User: The target is a DUF982 domain-containing protein from the Rhizobium/Agrobacterium group.

Its sequence: MRNLDEPALPPHIRRDWDKMHRMKTFLEKTFGPTELAIVETALGEWIDEANVERQSPEAELAAAIVINLFREGNDTVPAMRKAISAHRGLNDLRHP

The starting minibinder, 82 residues long: SEEAVREILEDALFILTIIEAMLIAEGGDPELIEMVKKAIEKIKKILEKPDLDDEEVEEALDEAYEAAKKFVEEAERRRRRR

A model of the two together, with the target as the first chain:
Amino acid sequence: MRNLDEPALPPHIRRDWDKMHRMKTFLEKTFGPTELAIVETALGEWIDEANVERQSPEAELAAAIVINLFREGNDTVPAMRKAISAHRGLNDLRHP
Amino acid sequence: SEEAVREILEDALFILTIIEAMLIAEGGDPELIEMVKKAIEKIKKILEKPDLDDEEVEEALDEAYEAAKKFVEEAERRRRRR
Repeated sequence: MRNLDEPALPPHIRRDWDKMHRMKTFLEKTFGPTELAIVETALGEWIDEANVERQSPEAELAAAIVINLFREGNDTVPAMRKAISAHRGLNDLRHP
Repeated sequence: SEEAVREILEDALFILTIIEAMLIAEGGDPELIEMVKKAIEKIKKILEKPDLDDEEVEEALDEAYEAAKKFVEEAERRRRRR
């Protein structure tokens, strides 16, 4: 129970998971783990609510907008949610 | 399982998308930005397929890993630059 973040995966899949996890660690080292969690949560929520696919051009543009909103000072999940809900470009990307 | 691998690829794609956004916002190295874009496109192509090829997945994750590694190396080098 101590390794809740490390799933029991077959060896060939565990290698893939480890590589992805190392990439996440690299991003956390540069951007910050708290900061990344805020962006991940807010963007993930927007993607789910907008009913767009994670690999879509809309999700890529949303990621760029969310990064800019964070850099403008929206440094908590509630602040990001508020900024996202008010952002015209993000609202225009939502599928009706 | 294939579902686990698709989830890994989607997480890697998300990470690269954030890295790309950061590089563009800060005026990062254009060559690195292109490397990140190519890694993103490779993962997207794999995710569009009904079946996953283990070799193709490995190549895509290797490219993604190298791009992310260069990203952190560039960030550390810039902090030490004179």

What does the site look like?

Reply: It is mostly helical. The target's Met20, Met23, Phe26, Leu27 and Phe31 form a nonpolar stretch, while other helices contribute Leu43, Ile47 and Ile67 alongside the charged Glu40 and Glu60. The binder covers this surface mainly with helices 1 and 3. All structures and binding effects here come from computational prediction, not measurement.

User: What does the swap I8L in helix 1 do?

Reply: Computed binding drops sharply. The binder's Ile8 nestles against the target's Asp16, Trp17 and Met20, but the leucine candidate cannot be placed reliably. The side chains are equal in size, so branching probably matters.

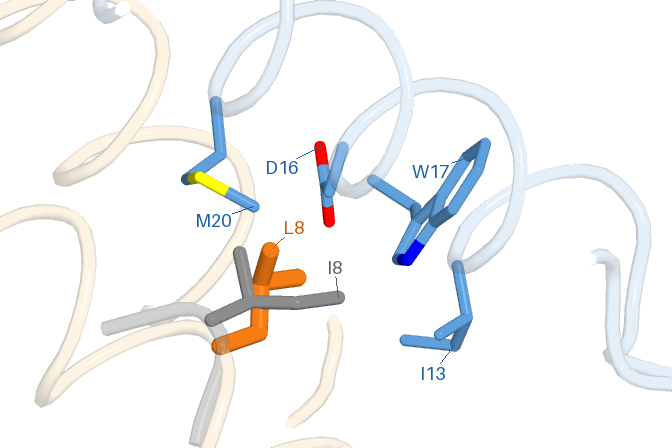
I8L beside target Asp16, Trp17 and Met20, with the old side chain gray, the new one orange and target residues blue. The close-ups each come from a single predicted structure, whose polar contacts are dashed; some don't hold up in repeat predictions, and the text doesn't count them.

User: How about A12D, D62I, K69N and V72A together?

Reply: This candidate is predicted to bind far more weakly. The original residues touch target Met23 and Phe26 and form a salt bridge to target Lys19; afterwards, no dependable complex emerges. Putting a charge beside methionine may be costly, though no swap is isolated.

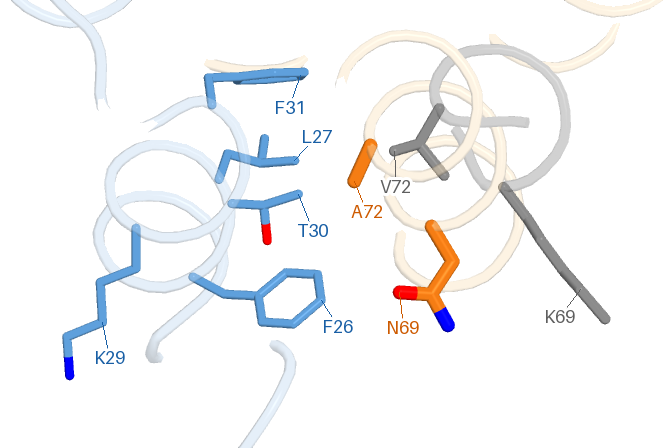
V72A and K69N near target Phe26, Lys29 and Thr30.

User: And D11E with F14W?

Reply: The modelled interface improves, making this the running best. The binder's longer Glu11 keeps target Met20 and reaches a salt bridge with target Lys24, despite nearing the like-charged Glu40. Binder Trp14 retains phenylalanine's contacts with target Glu40 and Leu43, extends to Ile47 and Arg54, and hydrogen-bonds to Glu40. Either swap could supply the gain.

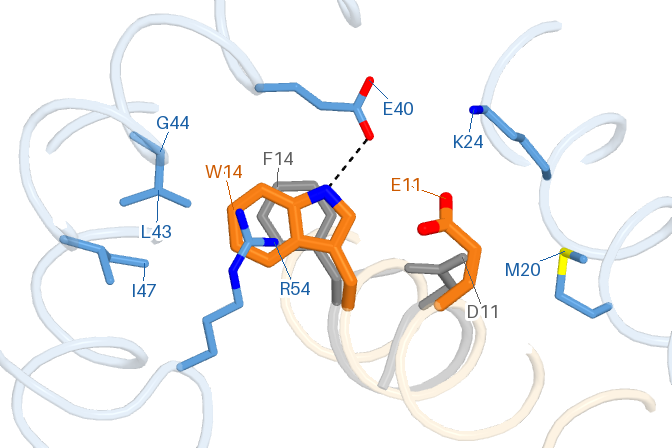
F14W and D11E among target Lys24, Glu40, Leu43, Ile47 and Arg54.

User: What happens with A68L in helix 3?

Reply: Computed binding goes down steeply. Leucine adds target Phe26 to alanine's contact with Met23, but binder Lys69 loses that phenylalanine and binder Ile15 loses target Met20. The extra bulk seems to disturb the surrounding fit.

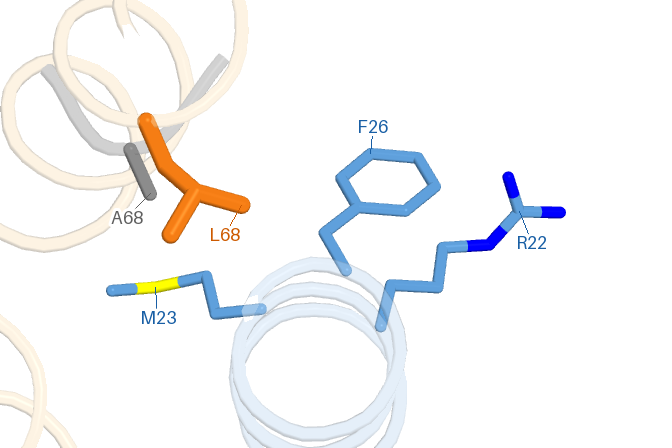
A68L beside target Arg22, Met23 and Phe26.

User: What about V57A, E58K, A68R and V72L?

Reply: Much weaker binding is predicted. Binder positions 57 and 58 originally just graze the target, while 68 and 72 meet its Met23 and Phe26. The candidate has no trustworthy placement. A long, charged arginine in alanine's space is one plausible cause.

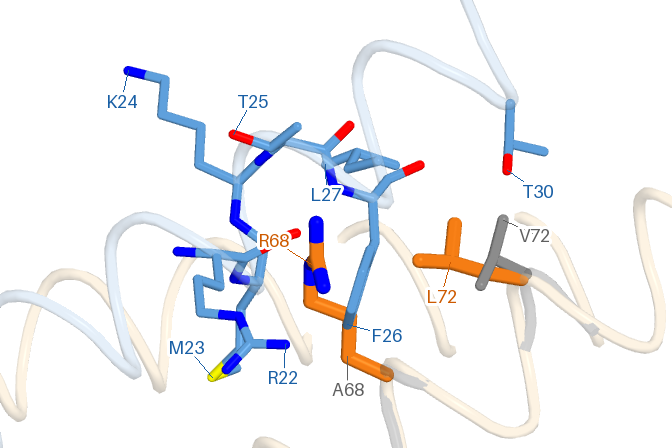
A68R and V72L, overlaid on the earlier design's pose, near target Met23, Phe26 and Thr30.

User: Does A4T change anything?

Reply: Computed binding is essentially unchanged, so alanine stays. Near the start of helix 1, it only brushes target Ile13, and threonine is similarly loose against the target's Leu9 and Ile13.

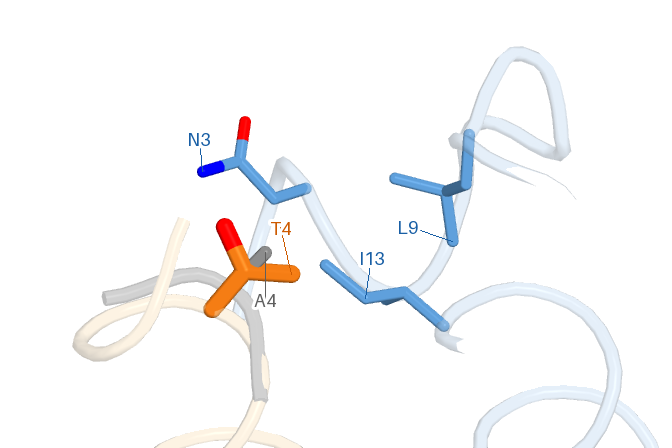
A4T near target Asn3, Leu9 and Ile13.

User: How does D62E with A68P fare?

Reply: The modelled interface deteriorates. Binder Glu62 preserves the salt bridge to target Lys19, but position 68 trades target Met23 for Phe26, and binder Glu11 loses its bridge to target Lys24. Proline lacks the backbone hydrogen that helices use for bonding, so it may distort helix 3.

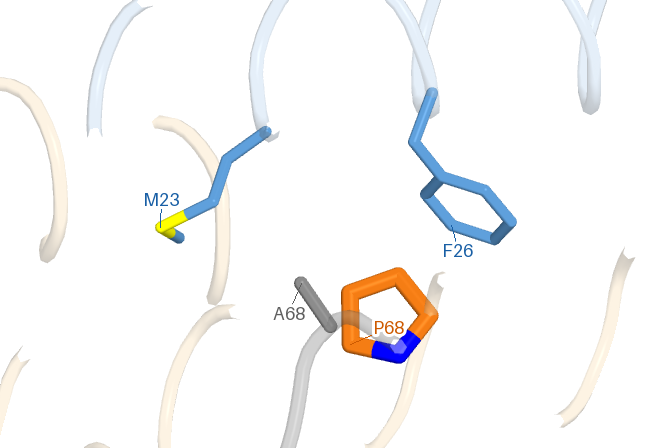
A68P beside target Met23 and Phe26.

User: And I18L in helix 1?

Reply: Predicted binding holds level, and the swap is not kept. Isoleucine touches target Leu27, Leu36 and Glu40, whereas leucine keeps only Leu27. Binder Trp14 also loses its hydrogen bond to target Glu40, suggesting that bond is dispensable.

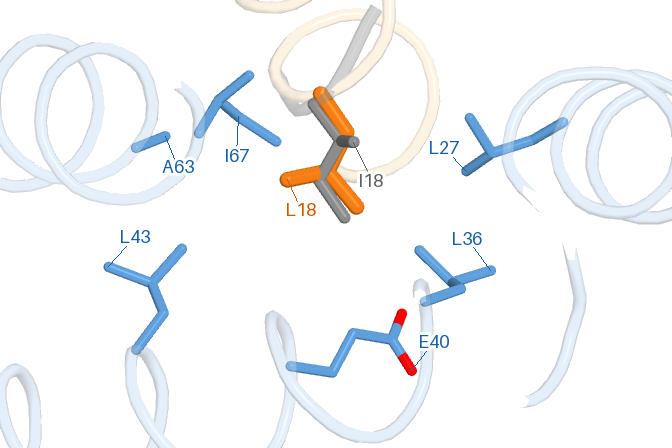
I18L among target Leu27, Leu36 and Glu40.

User: What does M22I do?

Reply: This candidate is predicted to bind more tightly and becomes the running best. Late in helix 1, isoleucine keeps methionine's contacts with target Phe31 and Ile67 while giving up Leu27. Contacts alone don't explain the gain; perhaps the stiffer side chain sacrifices less freedom on burial.

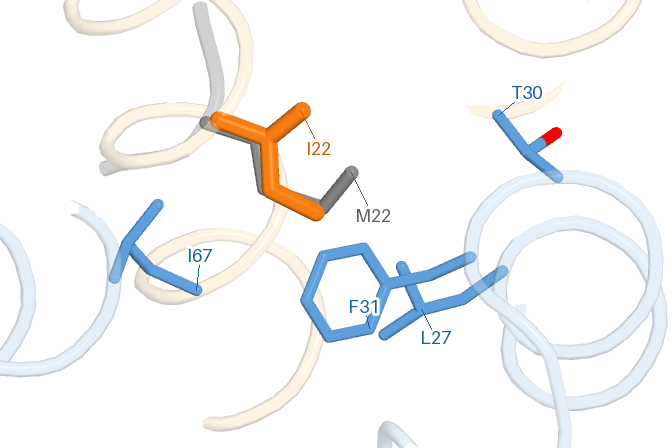
M22I near target Leu27, Phe31 and Ile67.

User: What about L13Y, I40R, Y65F and V72N?

Reply: Computed binding goes up, and all four carry forward. In binder helix 2, Arg40 forms a salt bridge with target Glu60, which isoleucine scarcely reached. Binder Asn72 stays against target Phe26 and adds a hydrogen bond to Thr30. Binder Tyr13 still meets target Gln55, and binder Phe65 keeps target Arg22, Met23 and Phe26 but leaves Lys19. The new polar pairings may help, though the credit cannot be divided.

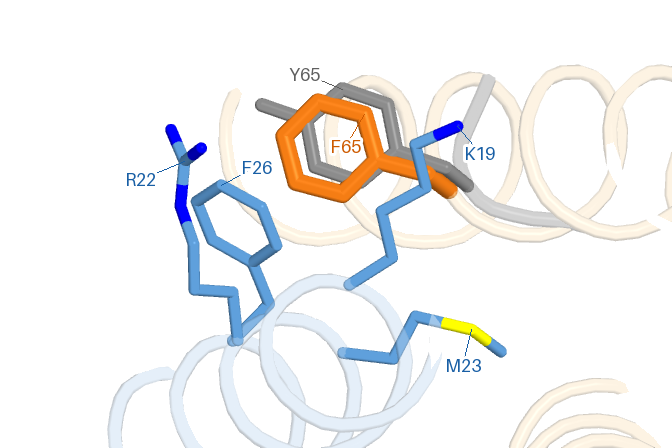
Y65F beside target Lys19, Arg22, Met23 and Phe26.

User: And E7M, I8V, D62V and A68F?

Reply: Predicted binding falls a long way. No convincing arrangement remains to compare with the old contacts, which include target Met1, Trp17, Lys19 and Met23. Binder positions 8 and 68 have each been sensitive alone, and removing binder Asp62's salt bridge may add to the cost.

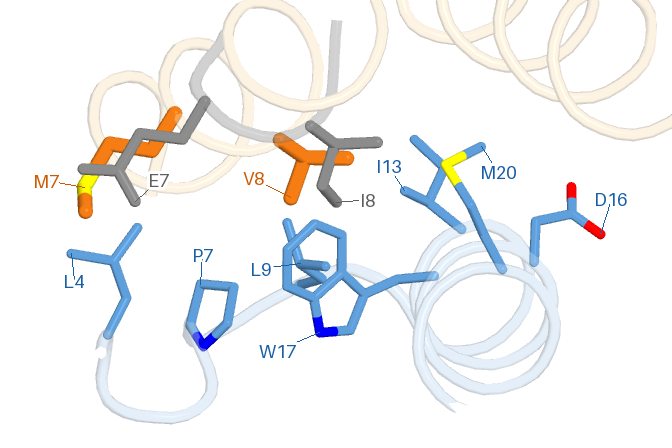
I8V and E7M near target Ile13, Asp16, Trp17 and Met20.

User: How do A12F, I15A, I19Y and D62E turn out?

Reply: The modelled interface deteriorates badly. Binder Ile15 spans target Met20, Met23, Lys24 and Leu27, but the binder now shifts and its Ala15 meets Phe31 instead. The new phenylalanine lies against target Met23 and Leu27, the tyrosine reaches Thr30, and the salt bridge to Lys19 disappears. Redistributing bulk along helix 1 probably spoils the match in shape.

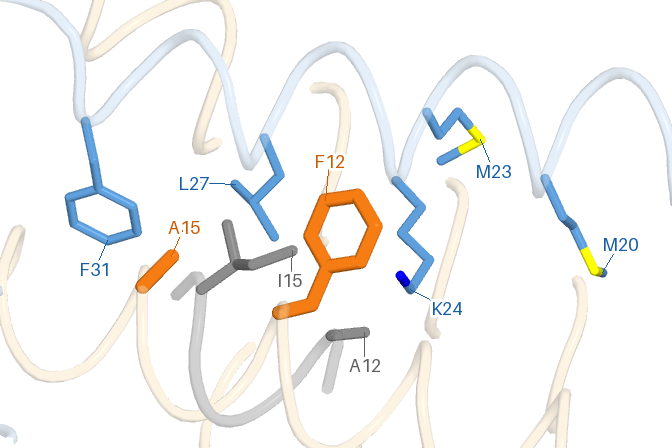
I15A and A12F among target Met20, Met23, Leu27 and Phe31.

User: What happens with A21L?

Reply: It is predicted to bind much more weakly. This helix 1 alanine faces the target's Ala63 and Ile67. Leucine adds target Ala64, but binder Ile18 and Ile22 lose target Leu36 and Ile67, respectively. The helices apparently approach too closely here for a larger side chain.

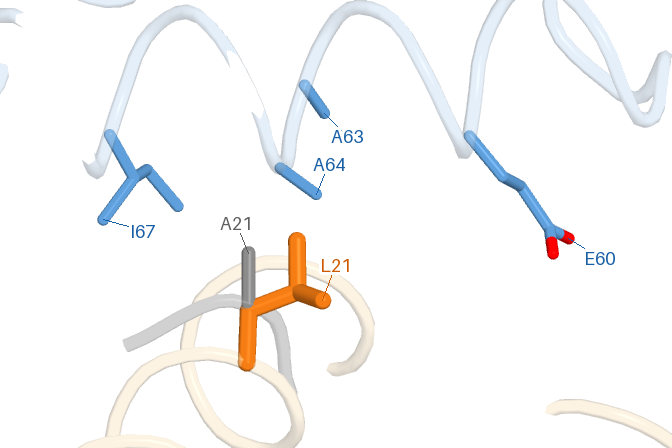
A21L facing target Ala63, Ala64 and Ile67.

User: How about L16Y, A64V, F65N and A68V?

Reply: Computed binding goes far down. Binder positions 16, 64 and 68 all keep target Met23, but asparagine makes no lasting contact where binder Phe65 covered target Arg22, Met23 and Phe26. Losing the ring and crowding the methionine could both contribute.

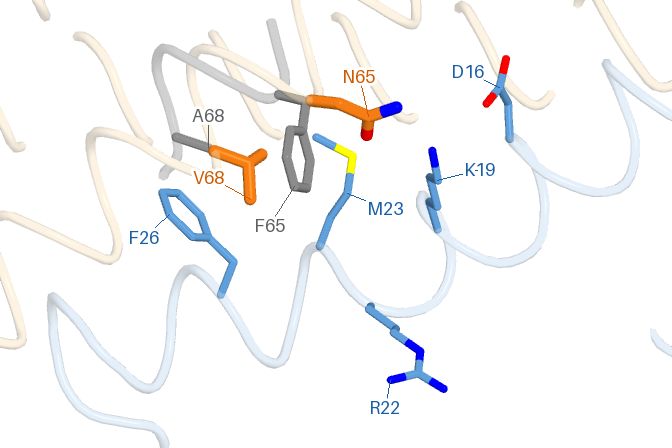
F65N and A68V near target Arg22, Met23 and Phe26.

User: And Y13F?

Reply: The modelled interface is about as good as before, so tyrosine remains. Either ring rests against target Gln55, which suggests the hydroxyl adds little.

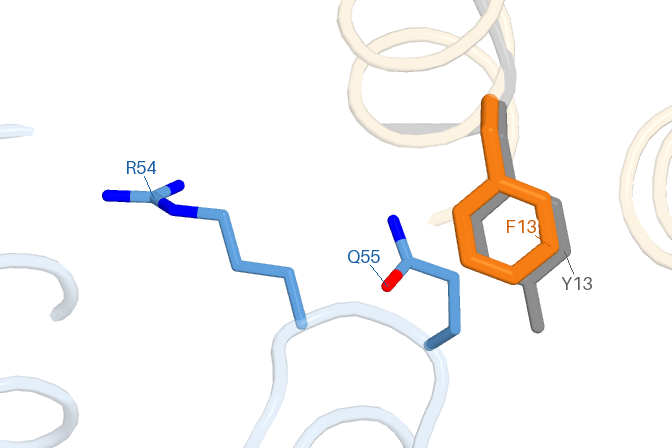
Y13F beside target Arg54 and Gln55.

User: What does I22Y do?

Reply: Weaker binding is predicted. Tyrosine keeps target Phe31 but exchanges Ile67 for Thr30. Binder Asn72 loses its hydrogen bond to that threonine, and binder Ile15 loses target Leu27. The ring may be too large for a space that accepts isoleucine or methionine.

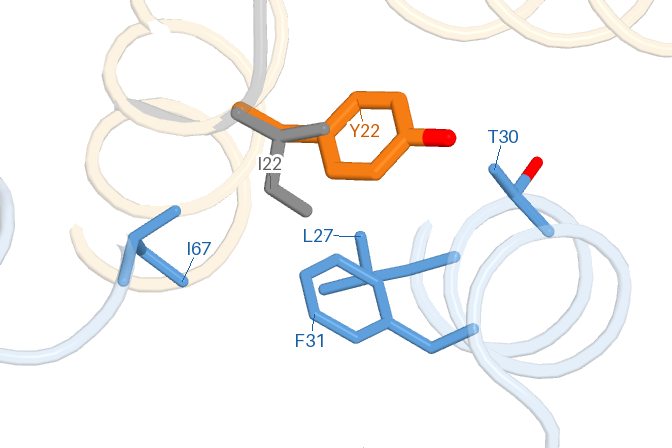
I22Y among target Thr30, Phe31 and Ile67.

User: What about I18L, R40M, F65L and N72H?

Reply: Computed binding stays about level, leaving the running best in place. Binder Leu18 drops target Leu36, and binder Met40 touches target Glu60 without a salt bridge. Binder Leu65 covers phenylalanine's patch plus target Lys19, while binder His72 preserves the hydrogen bond to target Thr30. These positions seem adaptable, although gains could be masking losses.

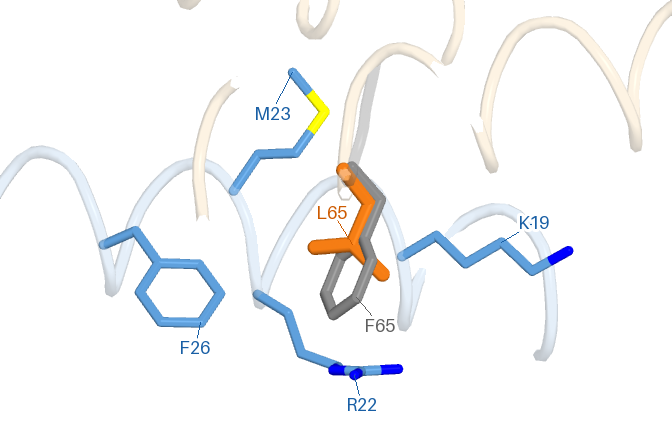
F65L beside target Lys19, Arg22, Met23 and Phe26.

User: How does A64W in helix 3 fare?

Reply: The modelled interface deteriorates greatly. Tryptophan touches target Met20 as well as alanine's partner, Met23. However, binder Ile15 loses both methionines, and binder Leu16 loses Met23. The ring appears to displace helix 1 from surface it already covers.

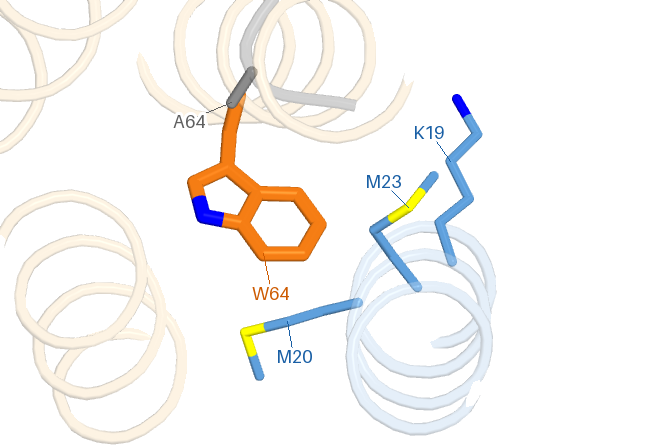
A64W near target Lys19, Met20 and Met23.

User: And S1V with I8Y?

Reply: This candidate is predicted to bind far more weakly. At the binder's tip, valine meets target Ile13 more fully than serine does. Tyrosine keeps isoleucine's partners, target Asp16, Trp17 and Met20, yet binder Ile15 loses Met20. Crowding at position 8 would fit its sensitivity to shape, though the swaps are not separated.

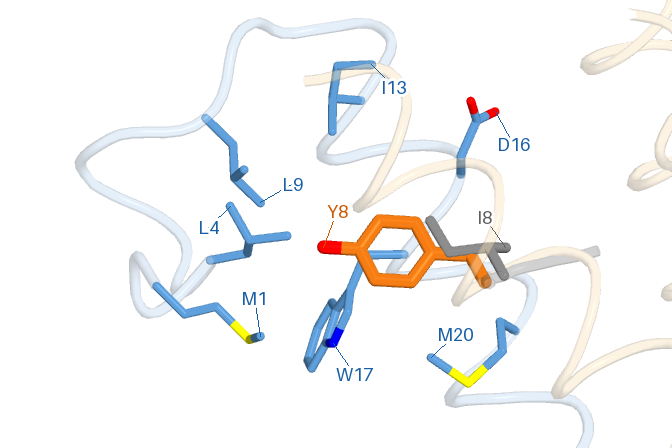
I8Y among target Ile13, Asp16, Trp17 and Met20.

User: Which design comes out best overall?

Reply: The one carrying D11E, L13Y, F14W, M22I, I40R, Y65F and V72N. It is predicted to bind far more tightly than the start, and its interface is modelled with confidence.

Its sequence: SEEAVREILEEAYWILTIIEAILIAEGGDPELIEMVKKAREKIKKILEKPDLDDEEVEEALDEAFEAAKKFNEEAERRRRRR

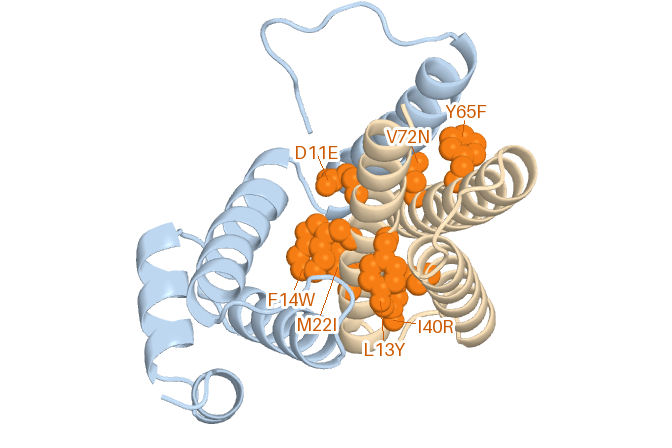
The whole final complex, with the target pale blue, the binder pale orange and side chains that differ from the start as orange spheres.

User: What does this target want from a binder?

Reply: The predictions favor a closely fitted nonpolar core. On binder helix 1, that means Ile8 against target Trp17 and Met20, Ile15 across target Met20, Met23 and Leu27, and Ile22 between target Phe31 and Ile67. A large ring at binder position 14 covers target Leu43 and Ile47, and a hydrophobic residue at binder position 65 covers target Met23 and Phe26.

Around that core, the favored design pairs binder Glu11, Glu26, Arg40 and Asp62 with target Lys24, Arg71, Glu60 and Lys19, respectively, and binder Asn72 hydrogen-bonds to target Thr30. None of these pairings is tested alone, so their individual value is uncertain.

The predictions also favor keeping alanine at binder positions 21, 64 and 68. They argue against reshaping the binder's Ile8, placing tyrosine at 22, or enlarging those alanines, where a bigger side chain can gain a contact of its own while costing its neighbors theirs.